Interviewer: The target is a HEAT repeat domain-containing protein, and the sequence in hand may be just one domain of it. HEAT repeats are pairs of helices that stack side by side into a longer scaffold. The binder is a nanobody, and both chains are numbered sequentially as shown.
Target: MPDNVGSWKPGPRVTELLFVDFDGLTADPDDVISDGLDGGYRERTKALREVLRDPGEDPAGRFLACVALTRWGDPVGYETVVQGAGSPESVPWRGAAYDRLYGHDDTFGVLADAVGDSSDMVEERGTADQRLEAAASLLNVADRVPFDRHISSLLHQDVVAACPDVIKATVARGVVRLTEESPRHDLGLQLALLIEAVGRVDRSWSEEAACHLAAAHPGERALKELSADRDGLPLG
Starting binder: QVQLVESGGGLVRTGGSLRLSCAASGSISGGYRFKWYRQAPGLQREWIATIKIPLWIYYASSVEGRFTGSRENEETVYLYLNNLEPEDTAVYYCEVKHRGGRPSYWGQGTQVTVSS

Predicted structure:
């Protein structure tokens, strides 16, 4: 079965909402989402919520609706991210964004970017707590779900300050998984990035966790991150 | 600085096919996406496809089902143009754009001409 290369076609509703910009011109959805930040999101949010909640709509279209709503700081977007993180094997859009170069499902990484990037919307939308909950939910599954470097998009100061125990627990489970399994994605890299982030609020934990991760044979990218982070942290 | 080179354009009969390529000369990784546009004489430039790194591909409705994008590596993408019609005659452009919207780099374009 071919990966999602070259064959997906948005339905009419998703086309109108995410492939036509606010001047009526054909555009890609990343540009439509970015342009919507200026207030255009208000015109499309209700319809995108309907797309997201419609089980008859194509899963990739529902995924894009979730990305847009989340990037715009919408509570339905954040709620959907939380639900998906609670049952990652059951999300209707599993595989809709596959990374052919590194061989993993990239949909949670894209949602992590949307949650992280939406920090600029939450004051206007009144959804700062919902964003923190969505971020915590994604961080809580980072021992099981591929994010690669997208995990860093979640690691804003406010998220790390609010969720250090969630991150620490995820790192602990992830190190165990590395010693007992051979994950198909670069789990070690994700854990190294999490450890570095918590080091900003708990240096002694971070130093100990880095040693545990290094001993678990986390892979070259993870070791490179741990080495760079330790250069920035005095040992003595 | 990133420089882009499009190639693969040419003259083809109605119903024919071409493969366009866009190659970046600098190192680009994570966060960059390739976009394809076209511009027919007297018309505005039209977005037609986006190929994300390392993600999936979006198509404009005007080309869906006929054009197929693919990616060879982090620096090179293709656009397969199938079932070409005279209305597809245009200069085809490649743009490389970071997820944050800057920087953005453009190629010089490659001419596609579809004859009856």
């Amino acid at each position: 079965m071919p990966d999602n290369v070259g064959s997906w076609k948005p339905g009419p509703r998703v086309t109108e909402l995410l492939f036509v910009d606010f001047d009526g011109l054909t555009a890609d959805p990343d540009d439509v989402i970015s342009d919507g930040l200026d207030g255009g999101y208000r015109e499309r949010t209700k319809a995108l919520r309907e797309v997201l909640r419609d089980p008859g709509e194509d899963p990739a279209g529902r995924f894009l609706a979730c990305v847009a709503l989340t990037r715009w700081g919408d509570p339905v977007g954040y709620e959907t991210v939380v639900q998906g993180a609670g049952s990652p094997e059951s999300v209707p859009w599993r595989g809709a964004a596959y990374d052919r170069l590194y061989g993993h499902d990239d949909t949670f990484g894209v949602l992590a970017d949307a949650v992280g990037d939406s920090s600029d919307m939450v004051e206007e939308r009144g959804t700062a707590d919902q964003r923190l909950e969505a971020a915590a939910s994604l961080l809580n599954v980072a021992d099981r779900v591929p994010f690669d470097r997208h995990i860093s998009s979640l690691l804003h100061q406010d998220v790390v300050a609010a969720c250090p125990d969630v991150i620490k627990a995820t790192v602990a489970r992830g190190v165990v998984r590395l010693t007992e399994e051979s994950p198909r994605h670069d789990l070690g890299l994700q854990l190294a990035l999490l450890i570095e982030a918590v080091g900003r609020v708990d240096r002694s934990w971070s130093e100990e966790a880095a040693c545990h991760l290094a001993a678990a044979h986390p892979g070259e990218r993870a070791l490179k991150e741990l080495s760079a982070d330790r250069d920035g942290l005095p040992l003595g | 600085q990133v420089q882009l080179v499009e190639s693969g354009g040419g003259l083809v009969r109605t119903g024919g096919s071409l493969r366009l390529s866009c190659a970046a000369s600098g190192s680009i990784s994570g966060g960059y996406r390739f976009k394809w546009y076209r511009q027919a004489p007297g018309l505005q430039r039209e977005w037609i496809a986006t190929i994300k790194i390392p993600l999936w591909i979006y198509y404009a409705s005007s080309v869906e089902g006929r054009f197929t994008g693919s990616r060879e590596n982090e620096e090179t993408v293709y656009l397969y143009l199938n079932n070409l019609e005279p209305e597809d005659t245009a200069v085809y452009y490649c743009e490389v754009k970071h997820r944050g919207g800057r920087p953005s780099y453009w190629g010089q374009g490659t001419q596609v001409t579809v004859s009856s």
What does the site on the target look like?

Designer: It mixes helices and loops. One part is acidic, with Asp28, Asp30 and Asp31 close together in sequence, and Asp106, Asp113 and Asp117 further along. Another part is greasy, with Trp8, Ala60, Phe63, Leu64, Ala96 and Ala97. Both the structures and the verdicts here are a prediction model's view of the interface; none of them is a lab result.

Interviewer: The first step pairs Pro54Phe in CDR2 with Arg99Ile in CDR3. Does this variant outperform the parent, here the starting binder, at predicted binding?

Designer: No, the two are predicted to perform about alike, so the parent stays. The model can't settle on how either one docks, so there are no reliable contacts to compare. The swaps put an aromatic ring in place of a proline and remove a positive charge, but this step can't say whether either matters.

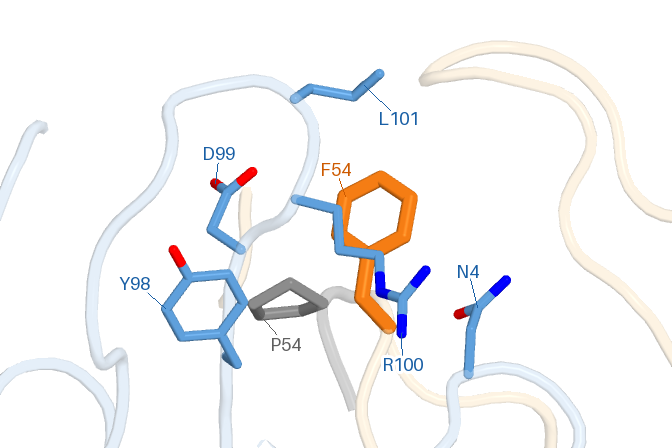
Pro54Phe with the old binder laid onto the new pose, old side chain gray, new one orange, and target residues including Asp99, Arg100 and Leu101 blue. Each close-up shows one of several predicted models, with close polar atoms joined by dashes; the text goes by what most predictions agree on, which may be fewer bonds.

Interviewer: Next come Lys35Arg in CDR1, Ile57Leu in CDR2 and Arg99Phe in CDR3. Would they leave the binder binding the target any differently from the parent?

Designer: Essentially no differently, by the prediction, and the parent is kept. Lys35Arg preserves charge, Ile57Leu preserves greasiness, and Arg99Phe trades charge for an aromatic ring. Again neither binder is placed with confidence, so the contacts don't explain the result.

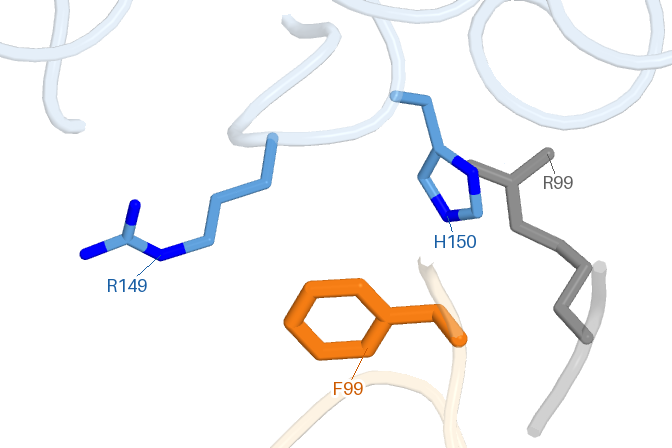
Arg99Phe with the old binder laid onto the new pose, near Arg149 and His150 of the target.

Interviewer: Now a single swap in CDR2, Pro54Asn. Should I prioritize it when choosing which binders to make?

Designer: Yes, prioritize it; predicted binding rises, and this variant becomes the parent. The proline had no dependable placement, whereas Asn54 now rests against the target's Asp99. A polar side chain plausibly suits that polar neighbor better than proline does. The whole interface also becomes readable, so later swaps can be judged against real modelled contacts.

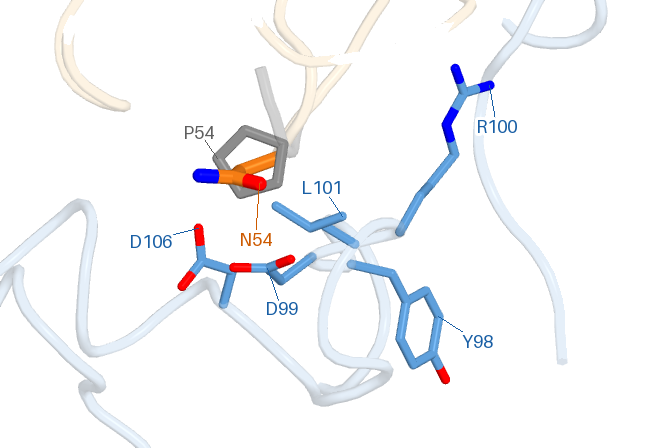
Pro54Asn beside Tyr98, Asp99, Arg100, Leu101 and Asp106 of the target.

Interviewer: The following step changes two CDR2 residues, Ile53Gly and Trp56Phe. Is predicted binding to the target enhanced?

Designer: No, it is diminished, and the parent stays. In the parent, Ile53 touches the target's Leu101, while Trp56 covers a broad surface including Trp8, Phe63, Leu64 and Ala97. The variant has no trustworthy pose. Both swaps shrink a greasy side chain, which probably costs contact, but the step can't divide the blame between them.

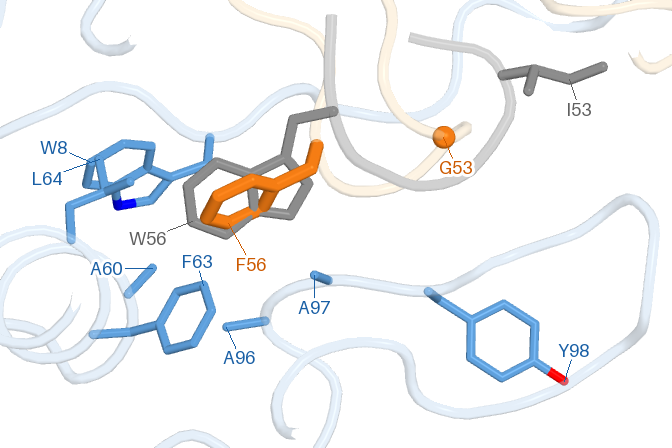
Trp56Phe and Ile53Gly, with target residues including Trp8, Phe63, Leu64 and Ala97.

Interviewer: Then three CDR2 swaps together: Thr50Gly, Asn54Leu and Tyr58Ala. Does this variant outperform the parent?

Designer: No, it is predicted to underperform by a wide margin, and the parent is retained. There, Thr50 hydrogen-bonds to the target's Asp28, Asn54 sits against Asp99, and Tyr58 lies on Phe19 and Pro29. The variant's docking is too uncertain to read. The swaps take away two polar groups and an aromatic ring, a likely cause as a set, though not one that can be assigned to a single position.

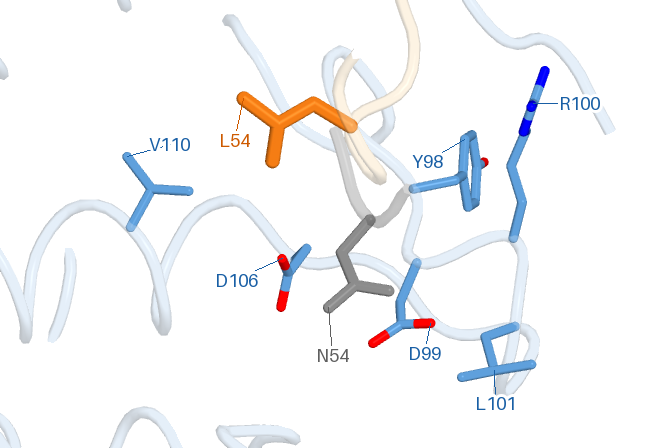
Asn54Leu, with the variant laid onto the earlier design's pose, near Asp99, Leu101, Asp106 and Val110 of the target.

Interviewer: Next, Thr50Ile in CDR2 with Lys97Glu in CDR3. Would that pair leave the binder binding any differently from the parent?

Designer: Yes, more weakly, according to the prediction, so the parent carries on. Its Thr50 hydrogen-bonds to the target's Asp28, and its Lys97 forms a salt bridge with Asp31. Isoleucine's side chain can't hydrogen-bond, and glutamate would bring negative charge toward an aspartate. Either could plausibly hurt, but they were only tried together, and the new pose is unclear.

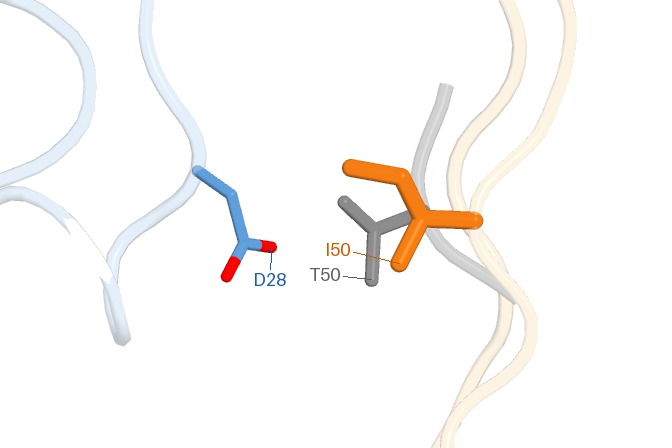
Thr50Ile beside Asp28 of the target.

Interviewer: Another CDR2 trio: Asn54Lys, Trp56Leu and Tyr59His. Should I prioritize it?

Designer: No, deprioritize it; predicted binding falls, and the parent holds. Asn54 had its contact with the target's Asp99, Trp56 its broad greasy footprint, and Tyr59 only a slight touch on Gly6. None of the replacements has a dependable contact. Leucine is smaller than tryptophan and lacks its aromatic ring, which may be part of the loss, but the other two swaps can't be excluded.

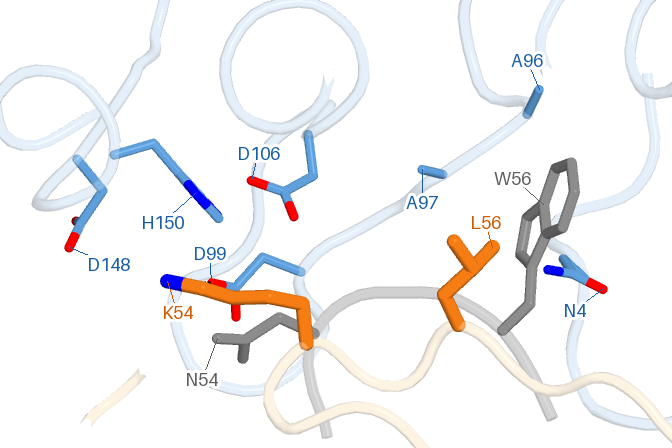
Asn54Lys and Trp56Leu, with target residues including Ala96, Ala97, Asp99 and Asp106.

Interviewer: This step combines Lys35Arg in CDR1 with Trp56Val and Tyr59Asp in CDR2. Is predicted binding enhanced?

Designer: No, it is greatly diminished, and the parent stays. Lys35 had been pairing with Asp28 and Asp31 of the target, and arginine keeps that positive charge, so charge loss at 35 isn't the explanation. Valine offers much less surface than Trp56 did, which is a reasonable suspect. Still, the swaps are tangled together and the variant has no reliable pose.

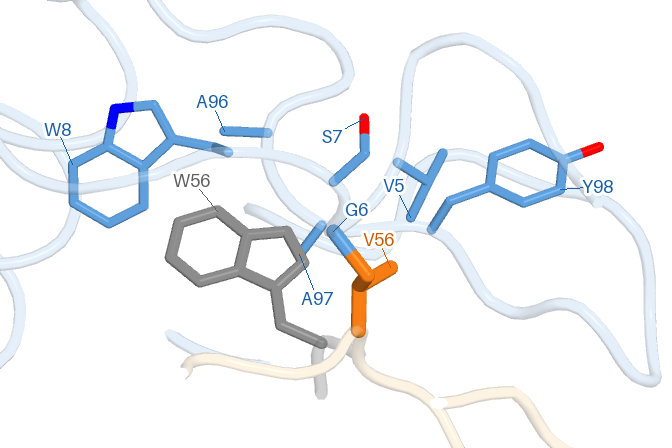
Trp56Val, with target residues including Val5, Trp8, Ala96 and Ala97.

Interviewer: Now Gly30Tyr alone, in CDR1. Does it outperform the parent?

Designer: No, they are predicted to perform about alike, so the swap isn't carried forward. Gly30 has no lasting contact with the target. Tyr30 gains some, lying against Arg149 and His150 and hydrogen-bonding to His150. The contacts look like an improvement, yet the verdict barely moves, and nothing in them says why.

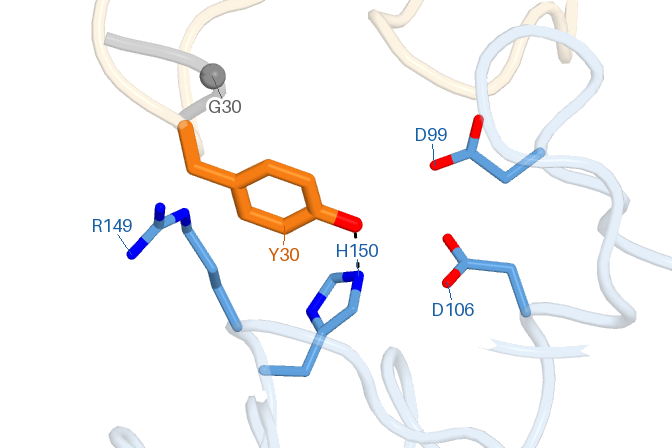
Gly30Tyr, with Asp99, Asp106, Arg149 and His150 of the target.

Interviewer: The next step joins Tyr58Trp in CDR2 to Arg102Lys in CDR3. Would it leave the binder binding any differently?

Designer: Yes, far more strongly, in the model's view, and this variant becomes the parent. Tyr58 covered the target's Phe19 and Pro29; Trp58 keeps those and adds Trp8, Asp28 and Asp30. The larger aromatic surface probably helps. Residue 102 has no steady target contact before or after, so the contacts point toward 58, though the two swaps were never separated.

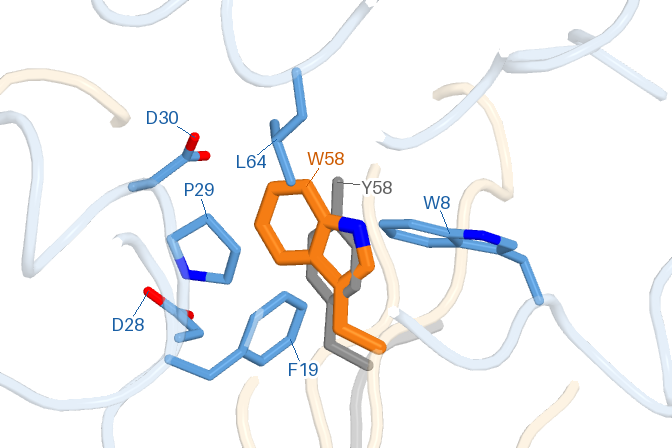
Tyr58Trp, with Trp8, Phe19, Asp28, Pro29, Asp30 and Leu64 of the target.

Interviewer: Three swaps follow: Arg33Lys in CDR1, and Lys52Arg and Leu55Phe in CDR2. Should I prioritize this variant?

Designer: No, deprioritize it; predicted binding falls, and the parent remains. Oddly, the swapped positions keep their contacts. Residue 33 still pairs with the target's Asp28, Asp30 and Asp31, residue 52 with Asp30, and residue 55 still rests on Arg100. Elsewhere, Trp56 loses Trp8 while the binder's Glu74 gains Leu101. Those shifts don't clearly account for the drop.

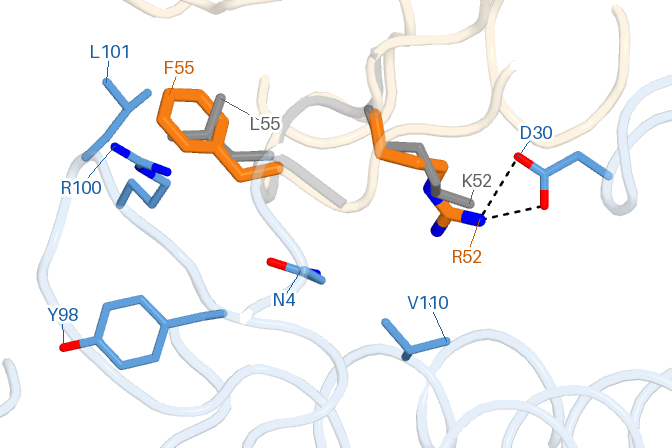
Leu55Phe and Lys52Arg, with target residues including Asp30, Arg100, Leu101 and Val110.

Interviewer: Gly31Asn, alone in CDR1. Is predicted binding enhanced?

Designer: No, it is diminished, and the parent stays. Neither Gly31 nor Asn31 has a steady contact with the target, so any effect is indirect. The binder's Arg33 loses its salt bridges to Asp28 and Asp31, and Trp56 loses Trp8, despite new contacts from Ile53 and Leu55. Asparagine's added bulk may disturb its neighbors, but that is only an inference.

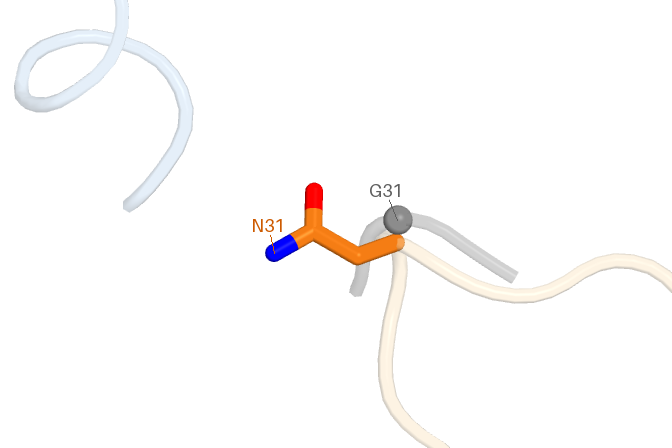
Gly31Asn, with no target residue close enough to be drawn.

Interviewer: Arg99Lys, a single CDR3 swap that keeps the charge. Does it outperform the parent?

Designer: No, it is predicted to underperform badly, so the arginine stays. Arg99 makes salt bridges to the target's Asp113 and Asp117 and hydrogen-bonds to Ser153. Lys99 holds none of these and only grazes His150. Since both side chains are positive, charge alone evidently isn't enough here; arginine's larger, multiply hydrogen-bonding end group may be what matters.

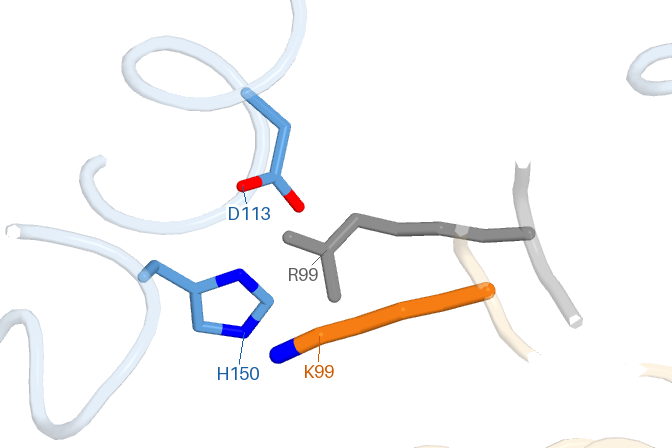
Arg99Lys with the old binder laid onto the new pose, near Asp113 and His150 of the target.

Interviewer: Next, Lys52Arg and Ile57Val in CDR2 with Gly101Phe in CDR3. Would these leave binding any different?

Designer: Yes, far weaker, the model predicts, and the parent is kept. Residue 52 keeps its salt bridge with the target's Asp30. Ile57 and Gly101 had only faint contacts, with Asn4 and Ser34, and their replacements have none that last. Arg33 also loses Asp28. These changes look small beside so large a drop, so the contacts leave it mostly unexplained.

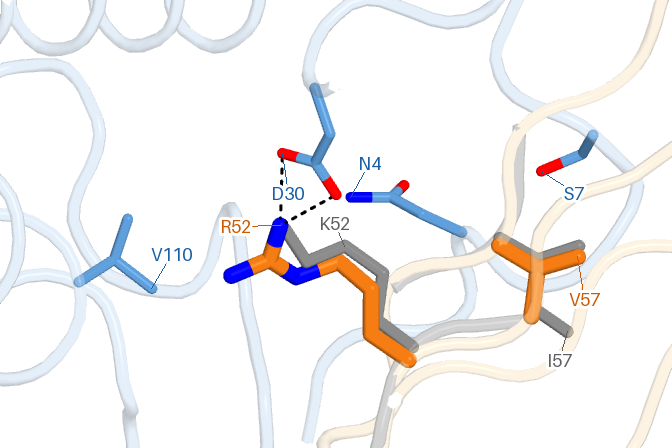
Lys52Arg and Ile57Val, with Asn4, Ser7, Asp30 and Val110 of the target.

Interviewer: Trp56Arg, on its own in CDR2. Should I prioritize it?

Designer: No, deprioritize it; predicted binding falls a long way, and the parent stays. Trp56 lies against the target's Trp8, Phe63, Leu64 and Ala97. Arg56 instead touches Ala96 and hydrogen-bonds to its backbone. Putting a charged side chain in place of a greasy aromatic one probably suits this pocket poorly, and here no other swap shares the blame.

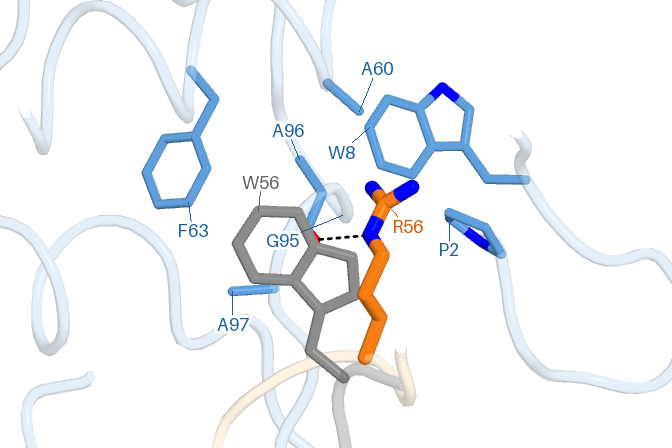
Trp56Arg, with target residues including Trp8, Ala60, Phe63, Ala96 and Ala97.

Interviewer: Ile57Asn, also alone in CDR2. Is predicted binding enhanced?

Designer: No, it is diminished, and the parent continues. Ile57 merely brushed the target's Asn4, and Asn57 has no lasting contact. The larger changes are nearby: Asn54 loses Asp99 and Arg33 loses Asp28, while Ile53 gains Leu101. Trading a greasy side chain for a polar one may unsettle the loop, though the contacts don't prove it.

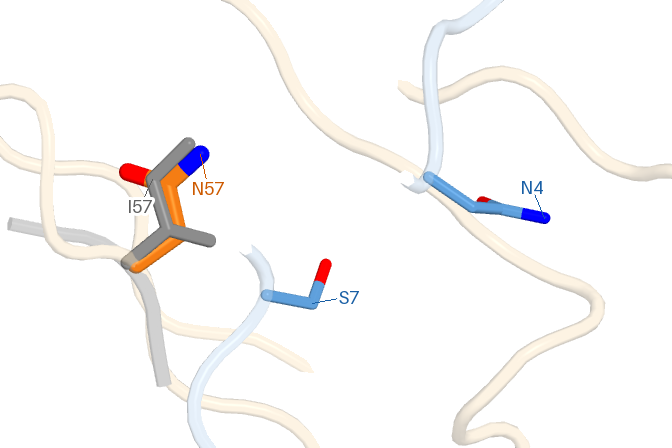
Ile57Asn, with Asn4 and Ser7 of the target.

Interviewer: This step brings back Gly30Tyr in CDR1, with Leu55Gly in CDR2 and Gly100Arg in CDR3. Does it outperform the parent?

Designer: Yes, it is predicted to outperform, and it becomes the parent. Tyr30 reaches the target's Arg149 and His150 and hydrogen-bonds to Ser153. Arg100 gains a salt bridge with Asp117, where Gly100 had only grazed Ser34. Against that, Gly55 gives up Leu55's contact with the target's Arg100, and Asn54 loses its packing on Asp99. The added opposite-charge pairing likely helps, but the three swaps share the credit.

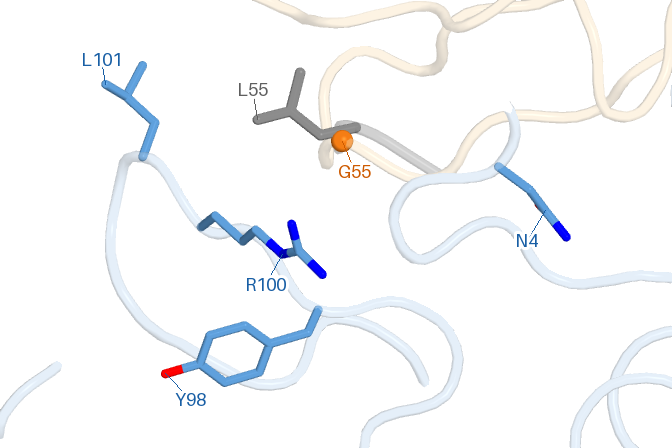
Leu55Gly, with Asn4, Tyr98, Arg100 and Leu101 of the target.

Interviewer: Which design stands as the overall best?

Designer: That last variant, predicted to be far better than the starting binder, with an interface the model now places confidently.
Final binder: QVQLVESGGGLVRTGGSLRLSCAASGSISYGYRFKWYRQAPGLQREWIATIKINGWIWYASSVEGRFTGSRENEETVYLYLNNLEPEDTAVYYCEVKHRRGKPSYWGQGTQVTVSS

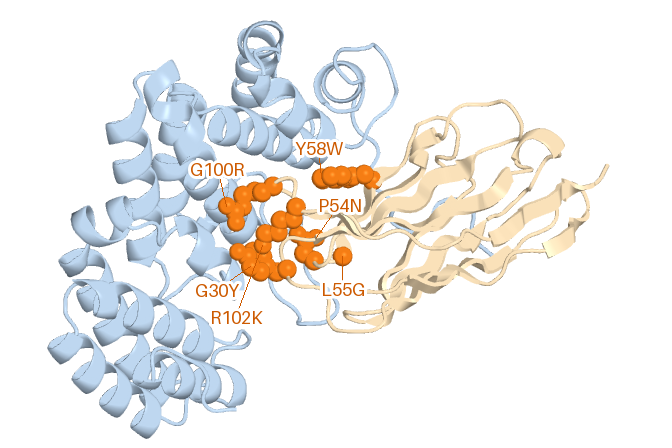
The whole final complex, with the target pale blue, the binder pale orange, and the side chains that differ from the start as orange spheres.

Interviewer: So what does this target want from a binder?

Designer: The predictions favor two things: large aromatics on the greasy surface and positive charge facing the aspartates.

Position 56 wants tryptophan. Arginine alone is far worse, and phenylalanine, leucine and valine all appear in losing combinations. Position 58 also seems to favor tryptophan, though that gain came alongside Arg102Lys.

For charge, Arg33, Lys35, Lys52 and Lys97 face the Asp28 to Asp31 stretch, while Arg99 and Arg100 reach Asp113 and Asp117. Arg99 has the clearest support, since even lysine fails there once the pose is readable. Arg100 was only tested in company. Lysine at 33 and arginine at 52 keep their salt bridges, yet the variants carrying them still lose, so preserved contacts are no guarantee.

Smaller positions count too. Asparagine at 54 beats proline on its own. Threonine at 50 offers Asp28 a hydrogen bond, and its replacements appear only in losing groups. Glycine at 31 and isoleucine at 57 are best left alone, since asparagine hurts at either. Tyrosine at 30 is neutral by itself in an earlier parent and part of a winning set later.

What to avoid is shrinking or charging residue 56, and probably placing negative charge opposite the aspartates, though Lys97Glu was never tested alone. All of this remains a forecast until someone measures binding.